# Nanobody mutations against a Bdellovibrio SmpA/OmlA domain protein

The target is the lipoprotein SmpA/OmlA domain-containing protein from Bdellovibrio.

Target sequence, possibly a single domain: MLKTLSAVILSAGLTLSLPASADGFAATFKAKYLPKKLASVTPGKTTKAEVTKLLGKPLKTENKDTLLFYKTGSLDYDTTIEIKDGKVQSFYHRIPEGNVHLKDVQALLPEDAQKDESEVGHGEGTETQIEHDGVRLAVKNTKTSPIVSYFESAKP

Starting nanobody, numbered sequentially along the chain: EVQLQASGGGLVQPGGSLRLSCAASGIDLSDTFSSWYRQAPGKQREVVATIIGPFRSFYQDSVEGRFTISRDMAKNTVYLQMNSLKPEDTAVYFCNAGSFSDADADYWGQGTQVTVSS

This is the structural model for those sequences.
Amino acid sequence: MLKTLSAVILSAGLTLSLPASADGFAATFKAKYLPKKLASVTPGKTTKAEVTKLLGKPLKTENKDTLLFYKTGSLDYDTTIEIKDGKVQSFYHRIPEGNVHLKDVQALLPEDAQKDESEVGHGEGTETQIEHDGVRLAVKNTKTSPIVSYFESAKP
Amino acid sequence: EVQLQASGGGLVQPGGSLRLSCAASGIDLSDTFSSWYRQAPGKQREVVATIIGPFRSFYQDSVEGRFTISRDMAKNTVYLQMNSLKPEDTAVYFCNAGSFSDADADYWGQGTQVTVSS
């Protein structure tokens, strides 16, 4: 019993637990920290028509209607969506100060991305970044602890 | 009071380079999306480049590959590096900032003249 059940669980794929990579960092971060309307927005896949259905008419557009500005959370223009060839190329979300701390994110990163994060020291100016799996996060130092100030998801 | 101070314009020969600066006071550029606009004589003002937060820059097709928008948060300043300048780039250049936190925010610097001529 012990031998057979343990082997089947570990080796059979319940490696269907695959999904450390399939439920990876991007999906987990969006589900946990972004407004829920943004959870299904997937660069390279979501169409402009689907964005309009999810978010409505943009509050503002720029760059010949290829940059669409929305309010999805608490700030007036906290979400920007770039459209290319009728699909989302990237989107950006401004995260309110203090909602997400660097330490909250570090536990979500896989081992090799955590190594990359430790090498991302200070970048340009006052912000540094974490980049993993088509997601970029800006990290801003504060008086107490580093916070995540921006989320970006982009087509690879 | 929010102020944007644009500088760095001048006269340059075709193929030359200039770096424009837009220093901000009264607003933290980390909470903004910033743009450079230009207006040539007899033409409408047009967006040249936009930077959204720390990551992404967008460019008018005619300047992509030649111009780079960037920012230095320690100096609270947005830059436009302009390389391989052409006579068609001759214009008054303006910096602009909007705020993620305030939909009514629309701040403009005074213009700085760029002239590309032999």
């Amino acid at each position: 019993m012990l031998k057979t059940l343990s082997a089947v669980i570990l080796s059979a794929g319940l490696t269907l637990s695959l999904p450390a990579s399939a439920d990876g960092f991007a999906a987990t971060f969006k589900a946990k920290y972004l407004p829920k309307k943004l959870a299904s927005v997937t660069p390279g896949k979501t169409t402009k028509a689907e964005v309009t259905k999810l978010l409505g008419k943009p509050l503002k557009t720029e760059n010949k209607d290829t940059l669409l500005f929305y309010k999805t959370g608490s700030l007036d223009y906290d979400t920007t969506i770039e459209i290319k060839d009728g699909k989302v190329q990237s989107f950006y979300h401004r995260i309110p100060e203090g909602n997400v701390h660097l330490k909250d994110v570090q536990a979500l990163l896989p081992e090799d991305a955590q190594k990359d994060e430790s090498e991302v020291g200070h970048g340009e100016g006052t912000e540094t970044q974490i980049e993993h799996d088509g997601v970029r996060l800006a990290v801003k130092n504060t008086k107490t602890s580093p916070i995540v100030s921006y989320f970006e998801s982009a087509k690879p | 009071e929010v102020q944007l101070q644009a500088s760095g314009g001048g006269l340059v020969q075709p193929g030359g380079s200039l770096r424009l600066s837009c220093a901000a006071s009264g607003i933290d550029l980390s909470d903004t999306f910033s743009s450079w606009y230009r207006q040539a004589p007899g033409k409408q003002r047009e967006v040249v480049a936009t930077i959204i937060g720390p990551f992404r820059s967008f460019y008018q097709d005619s300047v992509e590959g030649r111009f780079t928008i960037s920012r230095d948060m320690a100096k609270n300043t947005v830059y436009l590096q302009m390389n391989s300048l052409k006579p068609e780039d001759t214009a008054v250049y303006f910096c602009n900032a909007g705020s993620f936190s305030d939909a009514d925010a629309d701040y403009w610097g005074q213009g700085t003249q760029v002239t590309v001529s032999s």

All structures and binding effects here are computational predictions, with no experimental measurements behind them.

## p.Ile52Thr, p.Gly53Asn and p.Pro54Lys

What happens when p.Ile52Thr, p.Gly53Asn and p.Pro54Lys make the binder's CDR2 loop more polar?

Predicted binding is greatly reduced. In the starting design, Ile52 rests against target Leu67 and Thr80, Gly53 grazes target Tyr150, and Pro54 meets target Ala138 and Tyr150. The mutant cannot be placed reliably, so its contacts are unknown, though lost nonpolar packing is a plausible cause. The starting design remains the parent, the best design so far and the basis for the next mutant.

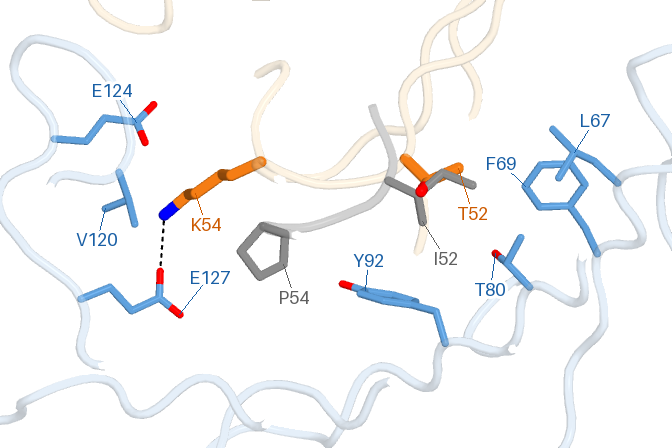
p.Pro54Lys and p.Ile52Thr, with old side chains in gray, new ones in orange, and target residues including Leu67, Thr80 and Glu127 in blue. In every panel, a dashed line is a polar contact in that particular model; a bond that most other predictions lack is treated as absent in the text.

## p.Phe33His, p.Phe58Trp and p.Asp102Arg

How does the binder fare with p.Phe33His in CDR1, p.Phe58Trp in CDR2 and p.Asp102Arg in CDR3?

Predicted binding is essentially unchanged, and the parent stays. His33 keeps the phenylalanine's contacts with target Phe69 and Tyr77. Trp58 trades target Tyr92 for Asn63 and adds a hydrogen bond to Glu82. Arg102 removes a like-charge pairing with target Asp76 but hardly reaches that residue. Binder Asp28 loses its salt bridge to target Lys140, so gains and losses may cancel.

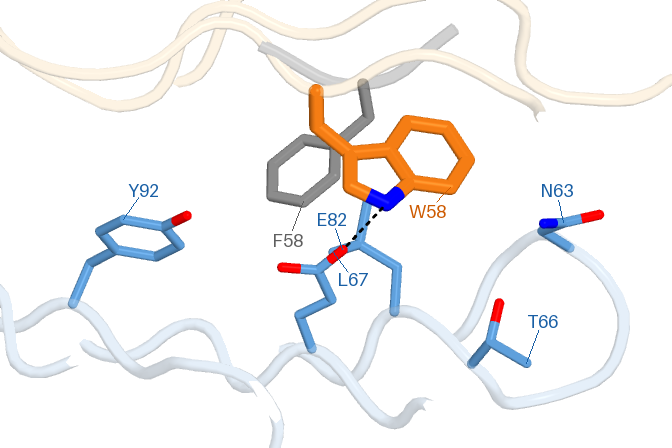
p.Phe58Trp beside target Asn63, Leu67, Glu82 and Tyr92.

## p.Arg56Glu

What does reversing a CDR2 charge with p.Arg56Glu do?

It weakens predicted binding and is not kept. Binder Arg56 forms a salt bridge with target Glu152 and a hydrogen bond with Tyr92, despite lying near the target's positive Arg136. Glutamate pairs with Arg136 instead, but faces the negative Glu152 and loses the hydrogen bond. This patch of mixed charge seems to suit arginine better.

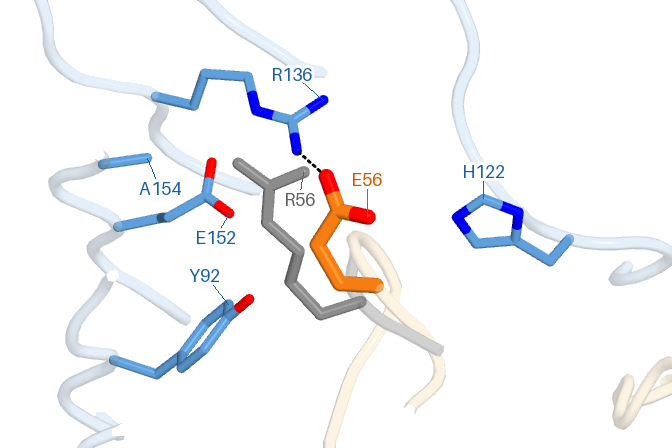
p.Arg56Glu among target Tyr92, Arg136 and Glu152.

## p.Phe100Trp

Does a larger ring in CDR3, from p.Phe100Trp, make a difference?

The mutation is predicted to be harmless, with no real gain, so Phe100 stays. Both residues form backbone hydrogen bonds with target Asp76 and Tyr77 and lie against Tyr77, Arg94 and Tyr150. Tryptophan adds a hydrogen bond to Tyr150, perhaps offset by the loss of salt bridges from binder Asp28 and Arg71 to target Lys140 and Glu127, respectively.

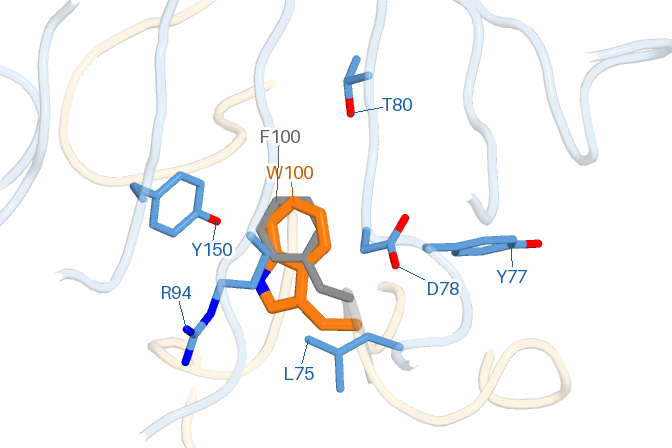
p.Phe100Trp with target Tyr77, Arg94 and Tyr150.

## p.Phe58His

What follows when p.Phe58His places a smaller, polar ring in CDR2?

Predicted binding is greatly improved, and this mutant becomes the parent. Binder Phe58 lay against target Leu67, Glu82 and Tyr92 without hydrogen bonding. Histidine keeps the Leu67 contact and hydrogen bonds to target Asn63, Thr66 and Glu82, while binder Thr50 gains a bond to target Glu62. A ring that can both donate and accept hydrogen bonds probably matches this polar patch better.

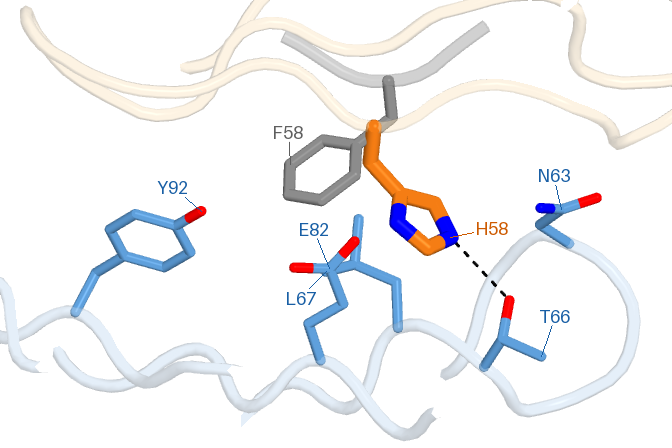
p.Phe58His next to target Asn63, Thr66, Leu67 and Glu82.

## p.His58Tyr

How does another polar ring, introduced by p.His58Tyr, compare at the same site?

This mutant underperforms in silico by a wide margin, so His58 is retained. Tyrosine still touches target Leu67 and Glu82, but the hydrogen bonds to Asn63, Thr66 and Glu82 disappear, as does the bond from binder Thr50 to target Glu62. In this parent, the longer side chain apparently cannot place its hydroxyl where it would replace those bonds.

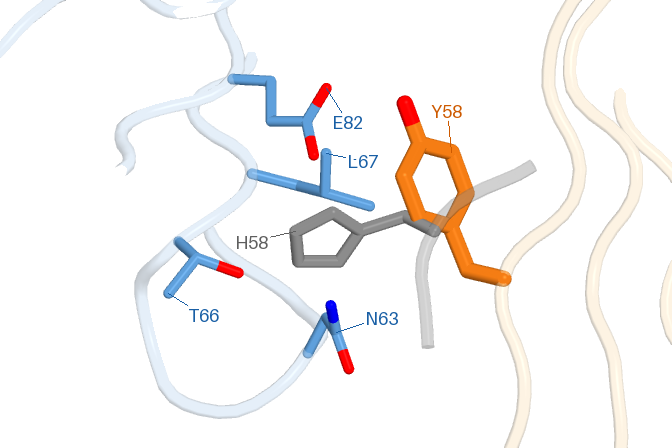
p.His58Tyr with target Asn63, Thr66, Leu67 and Glu82.

## p.Ile51Tyr, p.Ser99Asp and p.Ser101Asp

What comes of combining p.Ile51Tyr in CDR2 with p.Ser99Asp and p.Ser101Asp in CDR3?

The combination leaves predicted binding about the same and is set aside. The original residues have little contact with the target. Tyr51 only brushes target Val120 and Gly121, and Asp99 stays at the fringe of target Tyr77. Asp101 gains a salt bridge to target Arg94, while binder Ser30 loses a backbone hydrogen bond to target Tyr150. A new charge pair need not bring a net benefit.

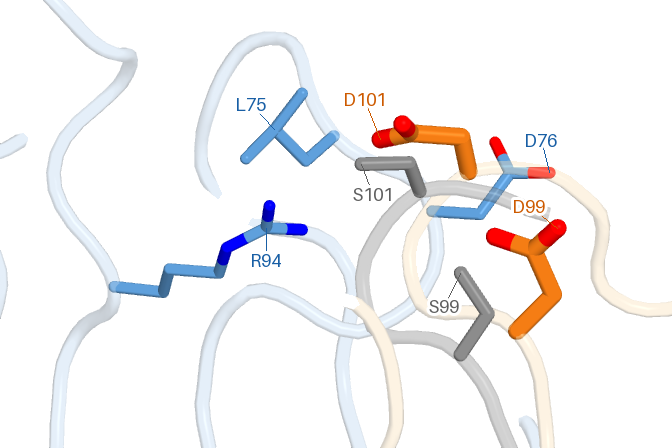
p.Ser101Asp and p.Ser99Asp near target Leu75, Asp76 and Arg94.

## p.Ile51Val, p.Tyr59Arg and p.Asp102Ser

What is the effect of p.Ile51Val and p.Tyr59Arg in CDR2, together with p.Asp102Ser in CDR3?

Predicted binding is much weaker, and the parent stands. Binder Tyr59 had a backbone hydrogen bond to target Asn63, whereas Arg59 finds no lasting partner. Position 51 makes no stable contact either way, and Ser102 removes the like charge near target Asp76. The binder also shifts, and its Thr50 loses the bond to target Glu62. Disturbed CDR2 anchoring may be responsible, but no single mutation can be blamed.

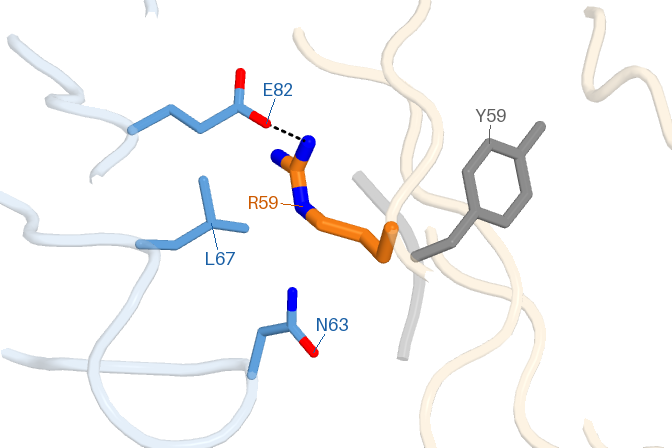
p.Tyr59Arg with target Asn63, Leu67 and Glu82.

## p.Gly53Ser, p.His58Tyr and p.Phe100Ile

How do p.Gly53Ser and p.His58Tyr in CDR2 behave alongside p.Phe100Ile in CDR3?

The mutant outperforms the parent in silico, and all three mutations are carried forward. Ser53 settles against target Tyr150, which glycine only grazed, and makes a backbone hydrogen bond to His122. Tyr58 gives up histidine's hydrogen bonds but finds one with target Glu62. Ile100 preserves the backbone bonds to target Asp76 and Tyr77 and the Arg94 contact, exchanging packing against Tyr150 for Tyr77. Binder Asp28, Ser30 and Asp31 also engage target Lys140.

Since p.His58Tyr alone is predicted to be very harmful, its companions seem either to outweigh its cost or to let the tyrosine sit differently.

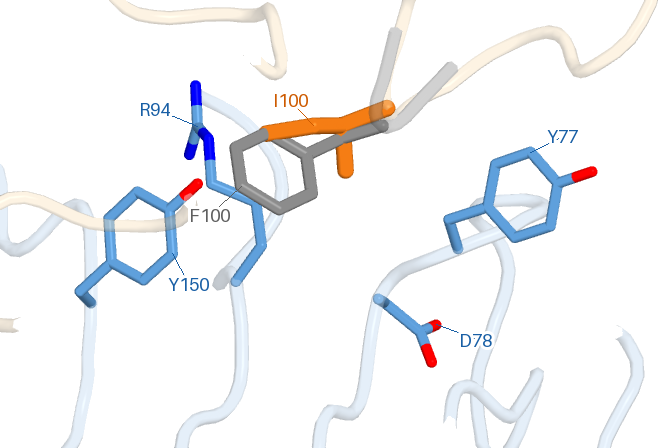
p.Phe100Ile among target Tyr77, Asp78, Arg94 and Tyr150.

## p.Ala103Asp

What if p.Ala103Asp adds a negative charge to CDR3?

It is predicted to be very harmful and is dropped. Binder Ala103 fits against target Asp76 and Tyr77. Aspartate keeps the backbone hydrogen bond to Asp76 but loses that packing, and binder Tyr58 parts from target Glu62. A carboxylate is probably unwelcome so close to the target's acidic Asp76.

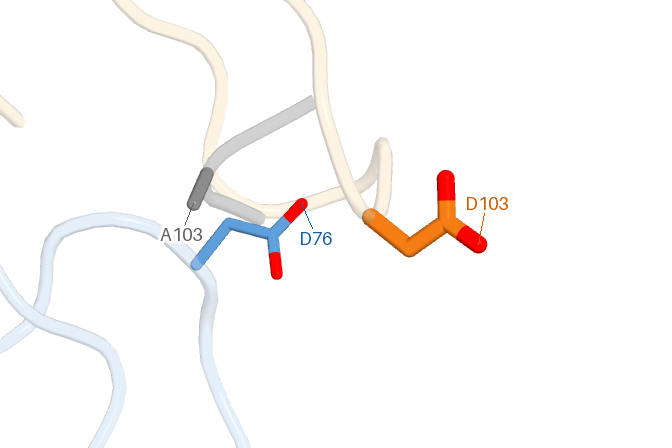
p.Ala103Asp beside target Asp76, with the old binder superimposed on the new pose.

## p.Ser101Ala

Does removing a CDR3 hydroxyl through p.Ser101Ala matter?

Predicted binding is effectively unchanged, and the parent keeps Ser101. Alanine makes the same contact with target Leu75 and the same hydrogen bond with Asp76. That bond runs between backbones, which likely explains why the hydroxyl is dispensable.

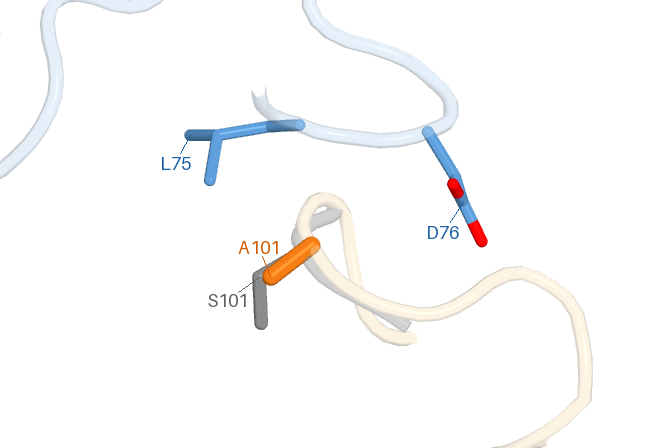
p.Ser101Ala next to target Leu75 and Asp76.

## p.Phe55Trp and p.Ile100Val

What happens when p.Phe55Trp enlarges a CDR2 side chain and p.Ile100Val shortens one in CDR3?

Predicted binding is sharply reduced, so neither is adopted. Trp55 gains a hydrogen bond to target Gln129 but loses the phenylalanine's contacts with Tyr92, Val120 and Leu137. Val100 no longer leans on target Tyr77 or bonds to the Asp76 backbone. Binder Ser30 and Asp31 also release target Lys140. This mutant alone cannot show which mutation costs more.

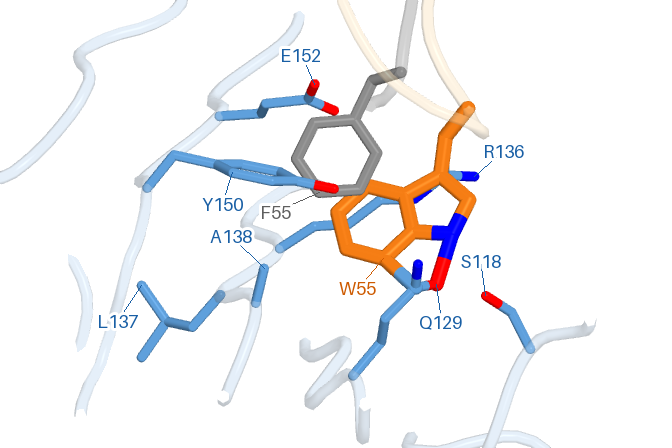
p.Phe55Trp with target Gln129, Arg136, Ala138, Tyr150 and Glu152.

## p.Asp28Glu, p.Ser30Met and p.Phe33Tyr

How does CDR1 respond to p.Asp28Glu, p.Ser30Met and p.Phe33Tyr?

The mutant heavily underperforms in silico and is discarded. Target Lys140 loses its salt bridges to binder Asp28 and Asp31 and its hydrogen bond to Ser30. Glu28 has no stable partner, Met30 turns to target Arg94 and Tyr150, and Tyr33 keeps target Phe69 but loses Tyr77. Breaking the polar cluster around Lys140 is a likely contributor, although the mutations are not separated.

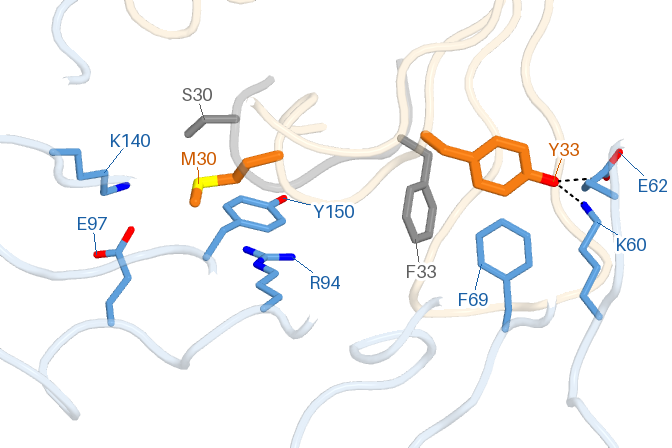
p.Phe33Tyr and p.Ser30Met with target Phe69, Arg94, Lys140 and Tyr150.

## p.Ser53Thr and p.Gly98Gln

What do p.Ser53Thr in CDR2 and p.Gly98Gln in CDR3 do together?

The pair is predicted to be helpful, and this mutant becomes the parent. Thr53 retains serine's backbone hydrogen bond to target His122 and its contact with Tyr150, and also reaches Tyr92. Gln98 lies against target Tyr77, where glycine had no lasting contact. Both may fill unused space beside target tyrosines, so neither can take sole credit.

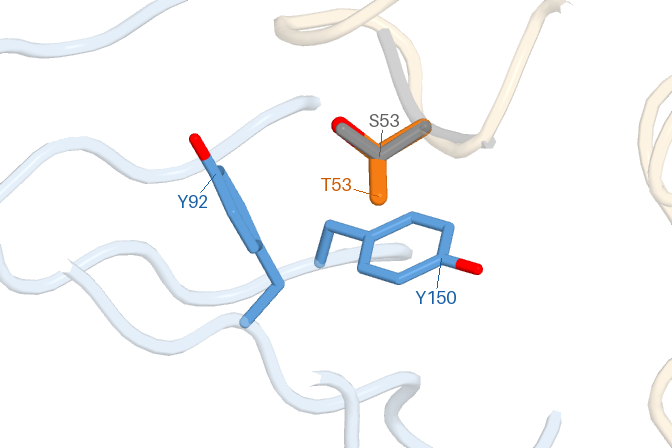
p.Ser53Thr beside target Tyr92 and Tyr150.

## p.Phe33Trp and p.Thr53Trp

What results from adding bulk with p.Phe33Trp in CDR1 and p.Thr53Trp in CDR2?

Predicted binding is far weaker, leaving the parent in place. Trp33 touches target Lys60, Phe69 and Tyr77, just as phenylalanine does. Trp53 adds contact with target Arg94 but loses the backbone bond to His122. Binder Ile51 also leaves His122, and binder Ser30 and Asp31 lose target Lys140. The larger rings may displace the loops, though their individual effects are unresolved.

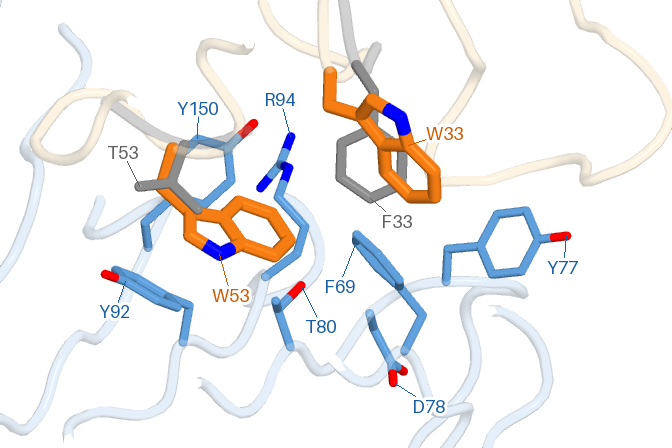
p.Thr53Trp and p.Phe33Trp among target Phe69, Tyr77, Tyr92, Arg94 and Tyr150.

## p.Phe55Trp

What does p.Phe55Trp do in CDR2 on its own?

Predicted binding is about unchanged, so Phe55 stays. Tryptophan preserves the phenylalanine's contacts, adds target Tyr150 and Phe151, and hydrogen bonds to Gln129. The contacts do not explain why this brings no gain. The result suggests that the earlier loss with p.Ile100Val came from the valine or the combination, although the parent differed.

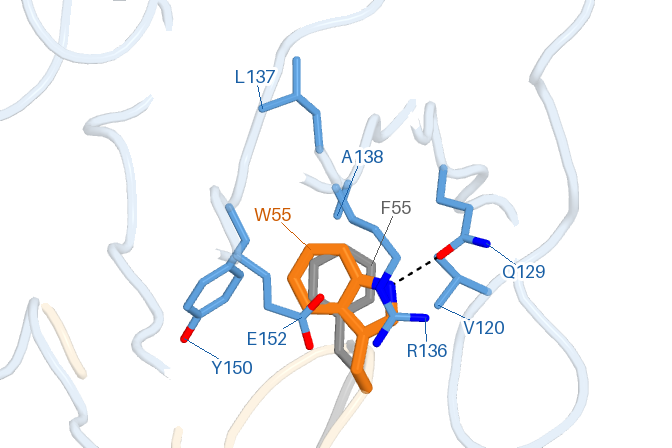
p.Phe55Trp with target Val120, Gln129, Arg136, Tyr150 and Glu152.

## The resulting design

The best design overall is the mutant made by p.Ser53Thr and p.Gly98Gln. Relative to the start, it carries p.Gly53Thr, p.Phe58Tyr, p.Gly98Gln and p.Phe100Ile. Its predicted binding is much stronger, and its interface is modelled with confidence.

Final sequence: EVQLQASGGGLVQPGGSLRLSCAASGIDLSDTFSSWYRQAPGKQREVVATIITPFRSYYQDSVEGRFTISRDMAKNTVYLQMNSLKPEDTAVYFCNAQSISDADADYWGQGTQVTVSS

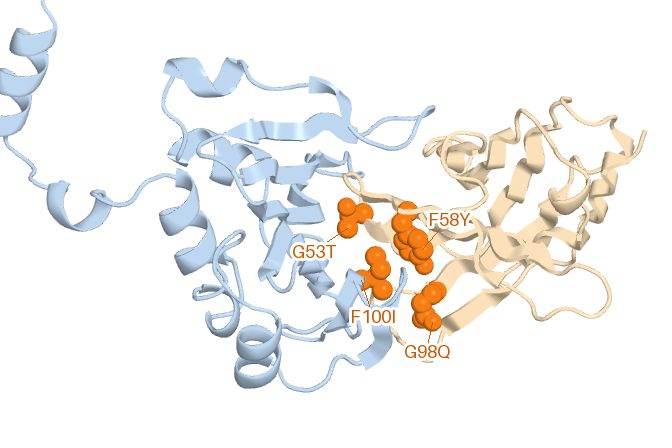
The whole final complex, with the target pale blue, the binder pale orange, and side chains that differ from the start as orange spheres.

## What does this target want from a binder?

In CDR2, the predictions favor nonpolar packing from Ile52 and Pro54, a small residue such as threonine at 53 beside target Tyr92 and Tyr150, and an aromatic ring at 55 against target Arg136, Leu137 and Ala138. Arginine is preferred to glutamate at 56. Binder position 58 depends on context: histidine gives a large predicted gain by itself, while tyrosine does well only alongside other mutations, in models where it reaches target Glu62.

In CDR3, the favored designs form backbone hydrogen bonds with target Asp76 and Tyr77. They carry a sizeable hydrophobic residue at 100, alanine at 103 and, in the best design, glutamine at 98, while position 101 tolerates change. In CDR1, they keep Ser30 and Asp31 facing target Lys140, and Phe33 against target Phe69 and Tyr77.

The predictions argue against acidic residues at binder positions 56 and 103. On the less direct evidence of combined mutations, they also disfavor making positions 52 to 54 all polar, placing arginine at 59, shrinking 100 to valine, putting tryptophan at both 33 and 53, and lengthening the CDR1 side chains that face target Lys140.